# Fitting a nanobody to a helix, loop and strand of tropomodulin-2-like

This site on tropomodulin-2-like from Anneissia japonica poses a mixed chemical problem: a helix offers greasy side chains to cover, while the adjoining loop and strand offer backbone groups that need hydrogen-bond partners.

Target sequence: MEPENNLDVDKALKQVQENDPELTSLNMNNIKNIPIPTLISLSEALHKNTHLKTLSMASTDLTDRIAKALGEAIEANTALTCLNLESNFITGTGIQAIMKALLNNETLSELRIANQ

Starting nanobody: QVQLVETGGGLVQAGGSLRLSCATSGFDISIWFAGWYRQAPGKERELVASILSDGTKNYADSVKGRFTISRDNAKNTISLEMNSLKPDDTAVYYCNIWNERGVLYRNWGQGTQVTVSS

Predicted complex (target, then binder):
Amino acid sequence: MEPENNLDVDKALKQVQENDPELTSLNMNNIKNIPIPTLISLSEALHKNTHLKTLSMASTDLTDRIAKALGEAIEANTALTCLNLESNFITGTGIQAIMKALLNNETLSELRIANQ
Amino acid sequence: QVQLVETGGGLVQAGGSLRLSCATSGFDISIWFAGWYRQAPGKERELVASILSDGTKNYADSVKGRFTISRDNAKNTISLEMNSLKPDDTAVYYCNIWNERGVLYRNWGQGTQVTVSS
Repeated sequence: MEPENNLDVDKALKQVQENDPELTSLNMNNIKNIPIPTLISLSEALHKNTHLKTLSMASTDLTDRIAKALGEAIEANTALTCLNLESNFITGTGIQAIMKALLNNETLSELRIANQ
Repeated sequence: QVQLVETGGGLVQAGGSLRLSCATSGFDISIWFAGWYRQAPGKERELVASILSDGTKNYADSVKGRFTISRDNAKNTISLEMNSLKPDDTAVYYCNIWNERGVLYRNWGQGTQVTVSS
């Protein structure tokens, strides 16, 4: 049984998009059925966000499409230090996209992506 | 700390074959991801092949069908078999690994030079 997560995803997305200096850690673990456009928008917002240090999206039913979008964000982002993508549906293709993006990122220090 | 030593490079004519080897040491847990990368003069380093702990392999389109990555856990080695080599494959080849704890290693070895002449 997964713990309940009561995060208001739409509010969190707006905070990331607006580069809110108060949002330095975002825990989206265990939230199911987030619309794909929302996940894409979140990934795109990370490109220019300079305050979010930790993003956790374990057990959120992510697939390679979102992993690729996150890889593009990681390539541009210089603030995020910890990214948790454990227990999703990311295959070797999505993992390769993220590992390729890491060649151009010098700030991420922890990436959890096991149990796919 | 993780140590990576690449060997097996050399000069080969187009159409030829080489087998690269990556000796890995300094781990306190098993390898989750291993990758072979290459960097040609004046170009960015690129990932050409990867293998996960479950045996899943991925290749860049430019080497698909010609390169094979493999792993021997008993010997702590990661290998890249390169067939049908082309002058465009000329580069310094590097390996890198990632363990199950998720801590990112950004320490590269010296690499091994592969030169393919026409």

Structures and outcomes are all computed, and no experiment backs them. Numbering runs sequentially along each chain rather than following an antibody scheme.

## The helix face and its neighboring loop

F33N+W98I+R106F replaces three binder contacts. Phe33 rests on the target's Ile95 and Met99, Trp98 on Met99, Leu102 and Leu111, and Arg106 hydrogen-bonds to Asn105 and the Leu108 backbone. Should these substitutions be adopted, the target is predicted to be held far more weakly. No reliable pose emerges. Losing two aromatics and a hydrogen-bond donor is plausibly costly, though the blame cannot be divided.

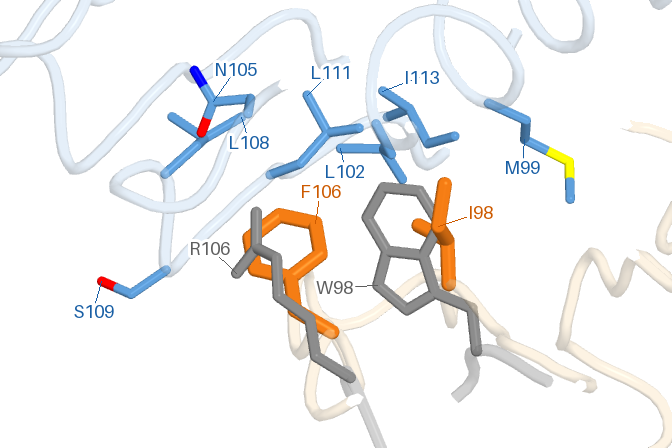
R106F and W98I near the target's Met99, Leu102 and Asn105, with old side chains gray, new ones orange and target residues blue. Throughout, dashed lines are the polar contacts of just the one model drawn; the discussion ignores those that don't recur across predictions.

T56Q lengthens a CDR2 residue that only grazes the target's Gly92. It has a neutral influence on predicted binding and is not kept. Gln56 hydrogen-bonds to the Gly92 backbone, but binder Arg106 loses its bond to the Asn105 side chain, perhaps cancelling the gain.

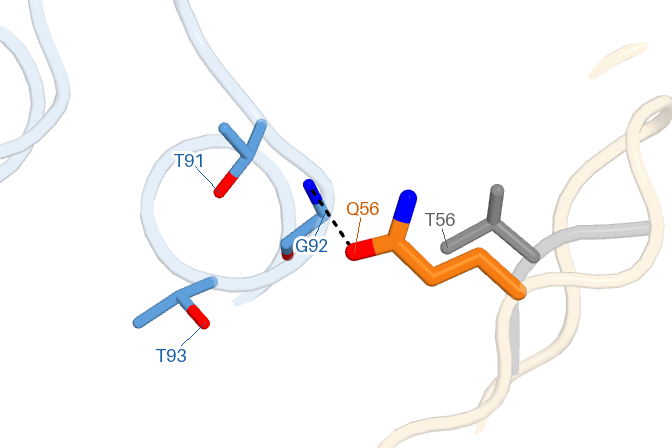
T56Q beside the target's Thr91, Gly92 and Thr93.

F33D+G102R puts charges at binder Phe33, on the helix, and Gly102, whose backbone pairs with the target's Leu111. The variant seems, in the model, to bind far less strongly than the starting design, still the best so far. It has no dependable pose. Aspartate probably suits the greasy helix poorly, and arginine may crowd the strand.

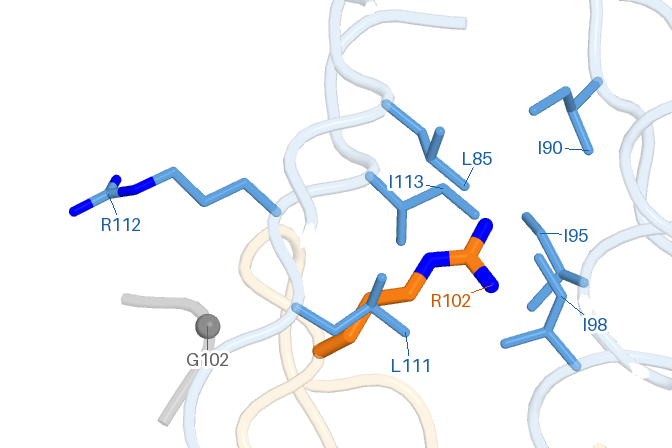
G102R laid onto the earlier design's pose, near the target's Ile95, Leu111 and Ile113.

Y59F removes the hydroxyl from binder Tyr59, which skims the target's Gln96. With it, the target is expected to be held about equally tightly, so tyrosine stays. Phe59 makes no lasting contact, suggesting that the hydroxyl contributes little.

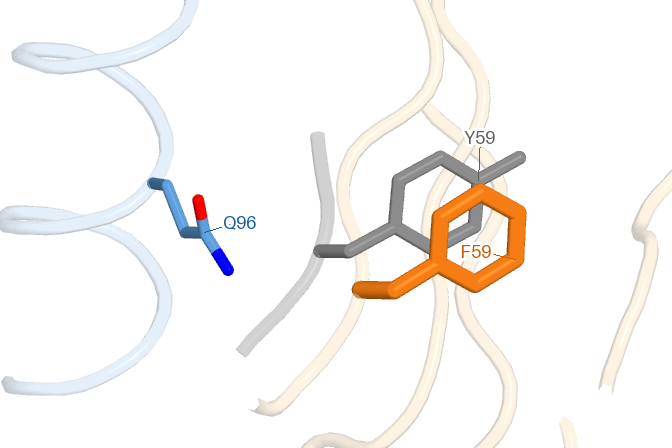
Y59F with the target's Gln96.

## CDR3 along the strand, CDR1 and CDR2 on the helix

G102K+V103N+R106N alters binder Gly102, paired with Leu111, Val103, brushing Ser109, and Arg106, bonded to the target's loop. The combination disfavors predicted binding and is dropped. The pose is too uncertain to read, but asparagine may be too short to replace arginine's bonds.

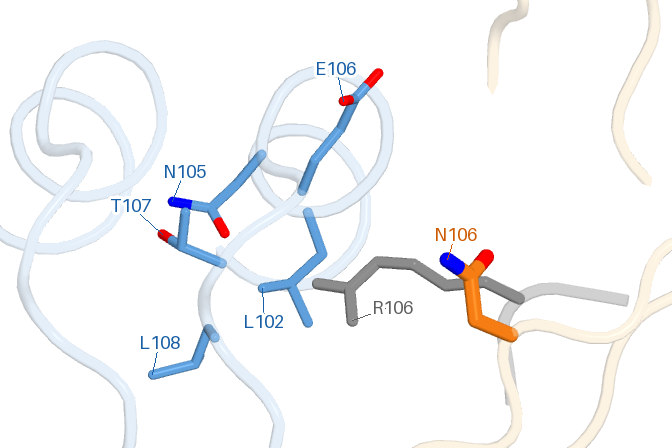
R106N near the target's Leu102, Asn105 and Leu108.

S50L+L104I changes binder Ser50, which hardly reaches Gln96, and Leu104, which lies against Leu102, Leu108 and Ser109. This variant is predicted to bind more strongly and becomes the best design so far. Leu50 now covers the target's Ile95 and Gln96. Ile104 keeps the backbone bond to Ser109 and adds contact with Glu110 and Leu111, while binder Glu100 gains a backbone bond to Ile113. Better coverage of helix or strand could explain the gain.

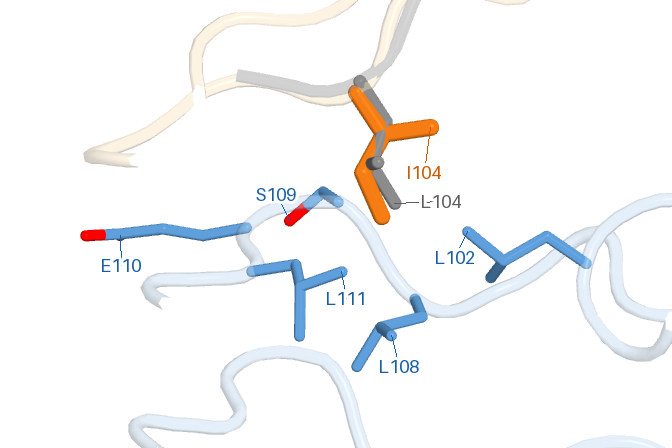
L104I against the target's Leu102, Leu108, Ser109 and Leu111.

F33L+K57I+I104T replaces binder Phe33, now on Ile95 and Ile113, Lys57, which has no stable contact, and the newly placed Ile104. Once these are adopted, the modelled grip is tighter, and all three carry forward. Leu33 settles on Met99, Ile57 makes no steady contact, and Thr104 retains only the backbone bond to Ser109. Binder Asn58 gains a hydrogen bond to Gln96, while Gly102 loses its bond to Leu111. No single substitution earns the credit, but extensive packing at 104 appears dispensable.

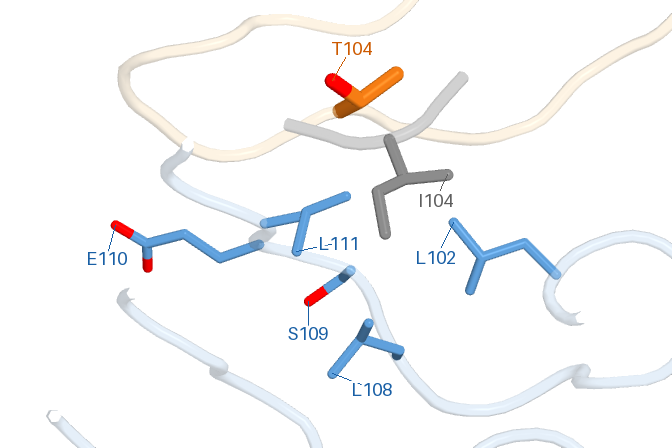
I104T beside the target's Leu102, Ser109 and Leu111.

G102P+T104I changes binder Gly102, now only grazing the strand, and Thr104, bonded to Ser109. The pair strongly disfavors computed binding and is discarded. Pro102 touches Glu110 and Arg112 and Ile104 regains its packing, yet binder Asn58 and Trp98 lose their hydrogen bonds to Gln96 and the Leu111 backbone. The added local contact may come at the expense of the wider fit.

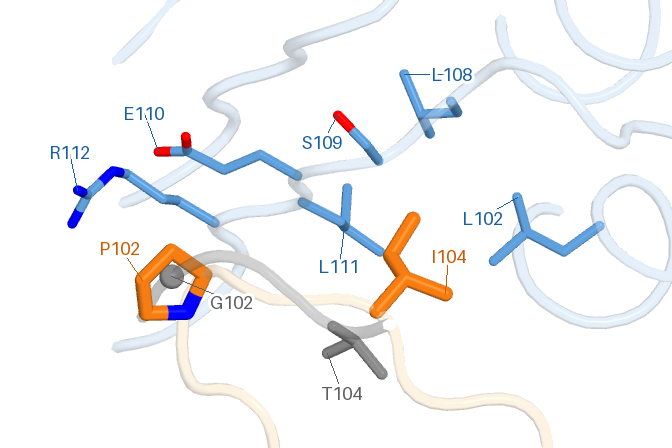
T104I and G102P along the target's Ser109, Glu110, Leu111 and Arg112.

G102P alone tests the same lightly touching glycine. This variant is predicted to bind far less strongly than the best design so far. Pro102 has no steady contact, the same two hydrogen bonds vanish, and binder Glu100 approaches the like-charged target Glu86. Proline's rigid ring probably distorts CDR3, and it can account for a large loss without T104I.

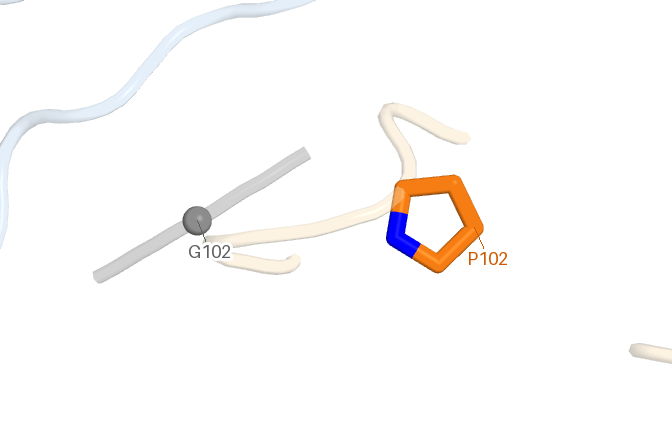
G102P with the old binder laid onto the new pose, and no target residue close enough to draw.

G102S+V103I+R106L alters that glycine, binder Val103 on Ser109 and Glu110, and Arg106, bonded to the backbone of Leu102, Asn105 and Leu108. Should it be adopted, the expected hold is far weaker. No trustworthy pose results. Leucine's side chain cannot donate hydrogen bonds, though the other substitutions may also hurt.

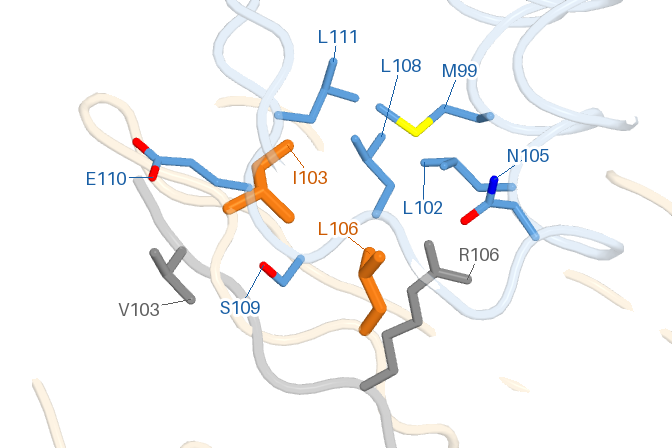
R106L and V103I near the target's Asn105, Leu108, Ser109 and Glu110.

L33Y enlarges the binder residue resting on Met99. It disfavors predicted binding, so leucine stays. Tyr33 reaches Ile95 too, but binder Trp98 and Glu100 lose their bonds to the backbone of Leu111 and Ile113. The bulky, hydroxyl-tipped ring may nudge CDR3 off the strand.

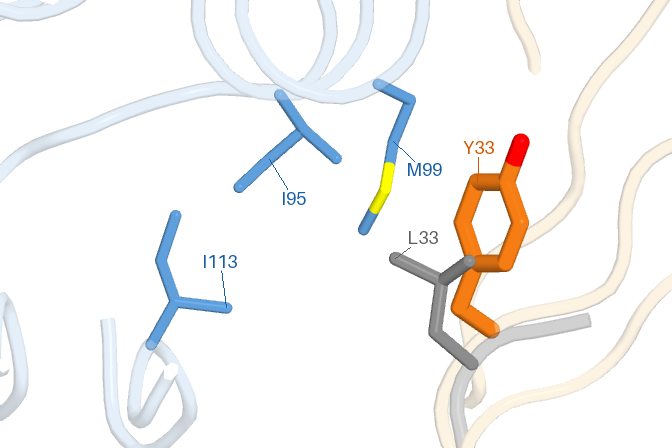
L33Y among the target's Ile95, Met99 and Ile113.

L33Y+L50S+T104L repeats that substitution while reverting binder Leu50, which spans Ile95, Gln96 and Met99, and Thr104, paired with Ser109. In the model, this variant binds far less strongly than the best design so far. No convincing pose forms. Uncovering the helix at 50 plausibly compounds the tyrosine's cost.

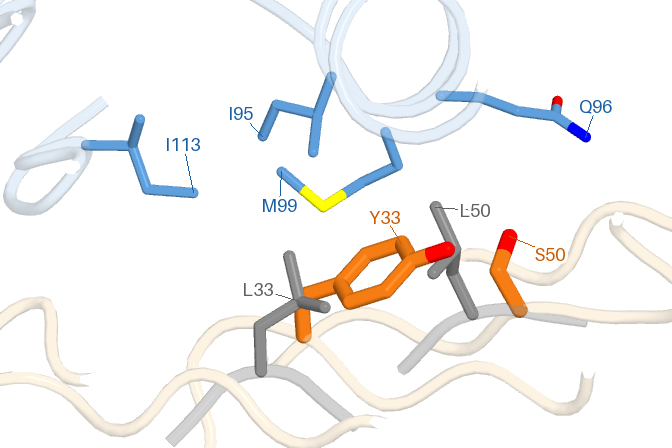
L33Y and L50S facing the target's Ile95, Gln96 and Met99.

## The far end of the strand and the start of the helix

E100T shortens binder Glu100, which lies against Ile113 and pairs with its backbone. With threonine there, the target is predicted to be held far more weakly. Thr100 adds a backbone bond to Ala114, but binder Leu50 leaves Ile95 and Trp98 loses its bond to Leu111. The branched side chain may shift how the whole nanobody sits.

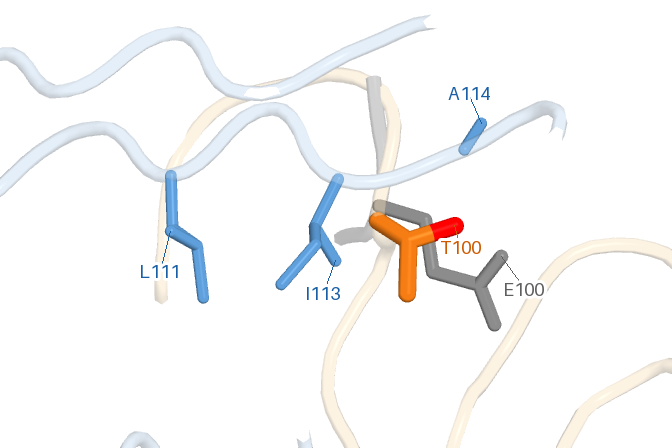
E100T beside the target's Leu111, Ile113 and Ala114.

Y59F+G102P combines changes at binder Tyr59 and Gly102, which lightly touch Gln96 and the strand respectively. Together they strongly disfavor modelled binding. Both new residues only skim the target, and binder Glu100 loses Ile113. Given the single substitutions, proline is the likely cause.

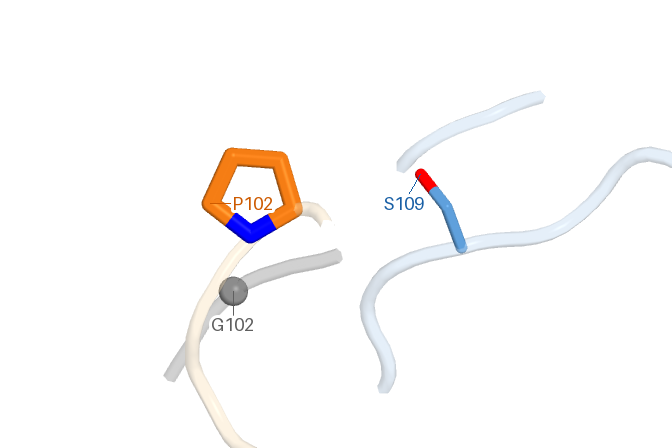
G102P near the target's Ser109, with the old binder laid onto the new pose.

L52Q+N99T+T104I replaces binder Leu52 on Ile95, Asn99 grazing Leu111, and Thr104 at Ser109. The variant is expected to bind far less strongly and is set aside. Ile104 packs more widely, but Thr99 makes no steady contact, and both Gln52 and Leu50 largely withdraw from Ile95. Exposing that hydrophobic residue is a plausible cost.

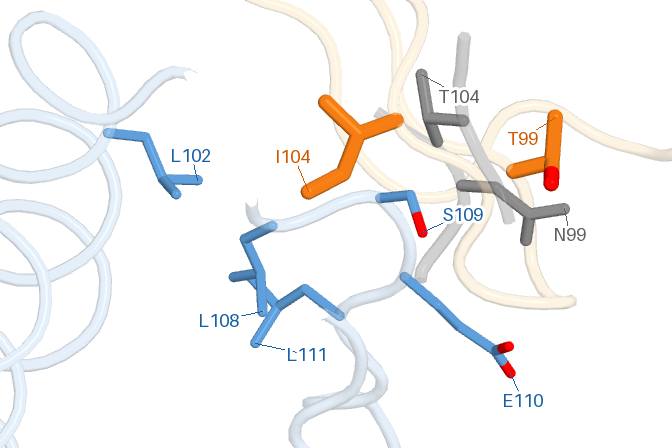
T104I and N99T near the target's Leu102, Ser109 and Leu111.

N58T changes binder Asn58, which touches Gly92 and hydrogen-bonds to Gln96. Should it be adopted, the predicted hold is tighter, so it is kept. Thr58 contacts only Gly92, while the backbone of binder Tyr59 takes over bonding to Gln96. The compact threonine may let CDR2 settle closer to the helix.

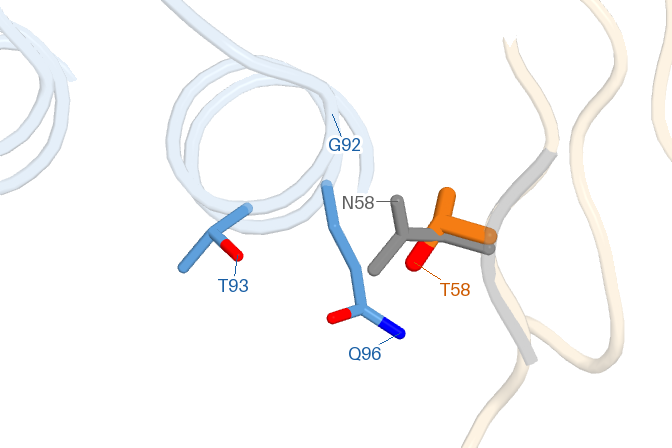
N58T beside the target's Gly92, Thr93 and Gln96.

## What this target wants

The best design overall carries F33L+S50L+K57I+N58T+L104T. It is predicted to bind far better than the start, with moderate confidence in its interface.

Final sequence: QVQLVETGGGLVQAGGSLRLSCATSGFDISIWLAGWYRQAPGKERELVALILSDGTITYADSVKGRFTISRDNAKNTISLEMNSLKPDDTAVYYCNIWNERGVTYRNWGQGTQVTVSS

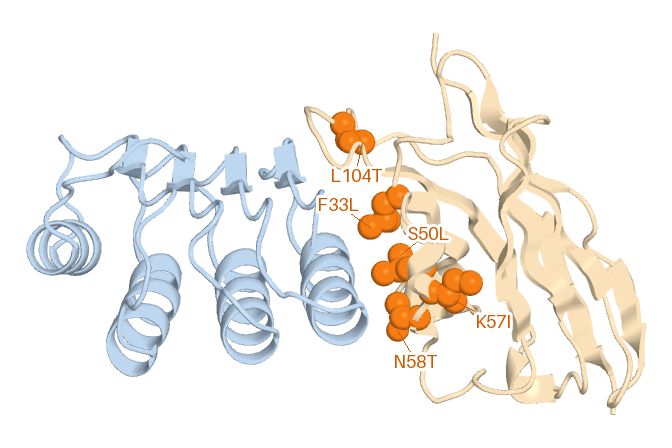
The final complex, with the target pale blue, the binder pale orange and side chains that differ from the start as orange spheres.

The predictions favor hydrophobic cover for the helix: binder Leu33, Leu50 and Leu52 over Ile95 and Met99, Trp98 across Met99, Leu102 and Leu111, and framework Tyr37 and Trp108 on Leu103. Beside the target's Gly92, position 58 does better with threonine than asparagine.

Along the strand, they favor backbone pairing, from binder Glu100 to Ile113 and Thr104 to Ser109, with Arg106 donating hydrogen bonds to the loop. Every variant replacing binder Gly102 or Arg106 fares worse, although only proline at 102 is tested alone.

The predictions argue against that proline, threonine at 100, tyrosine at 33 and, less certainly, polar residues over Ile95 and Met99. Extra contact at one position is a poor trade when it loosens the rest of the interface.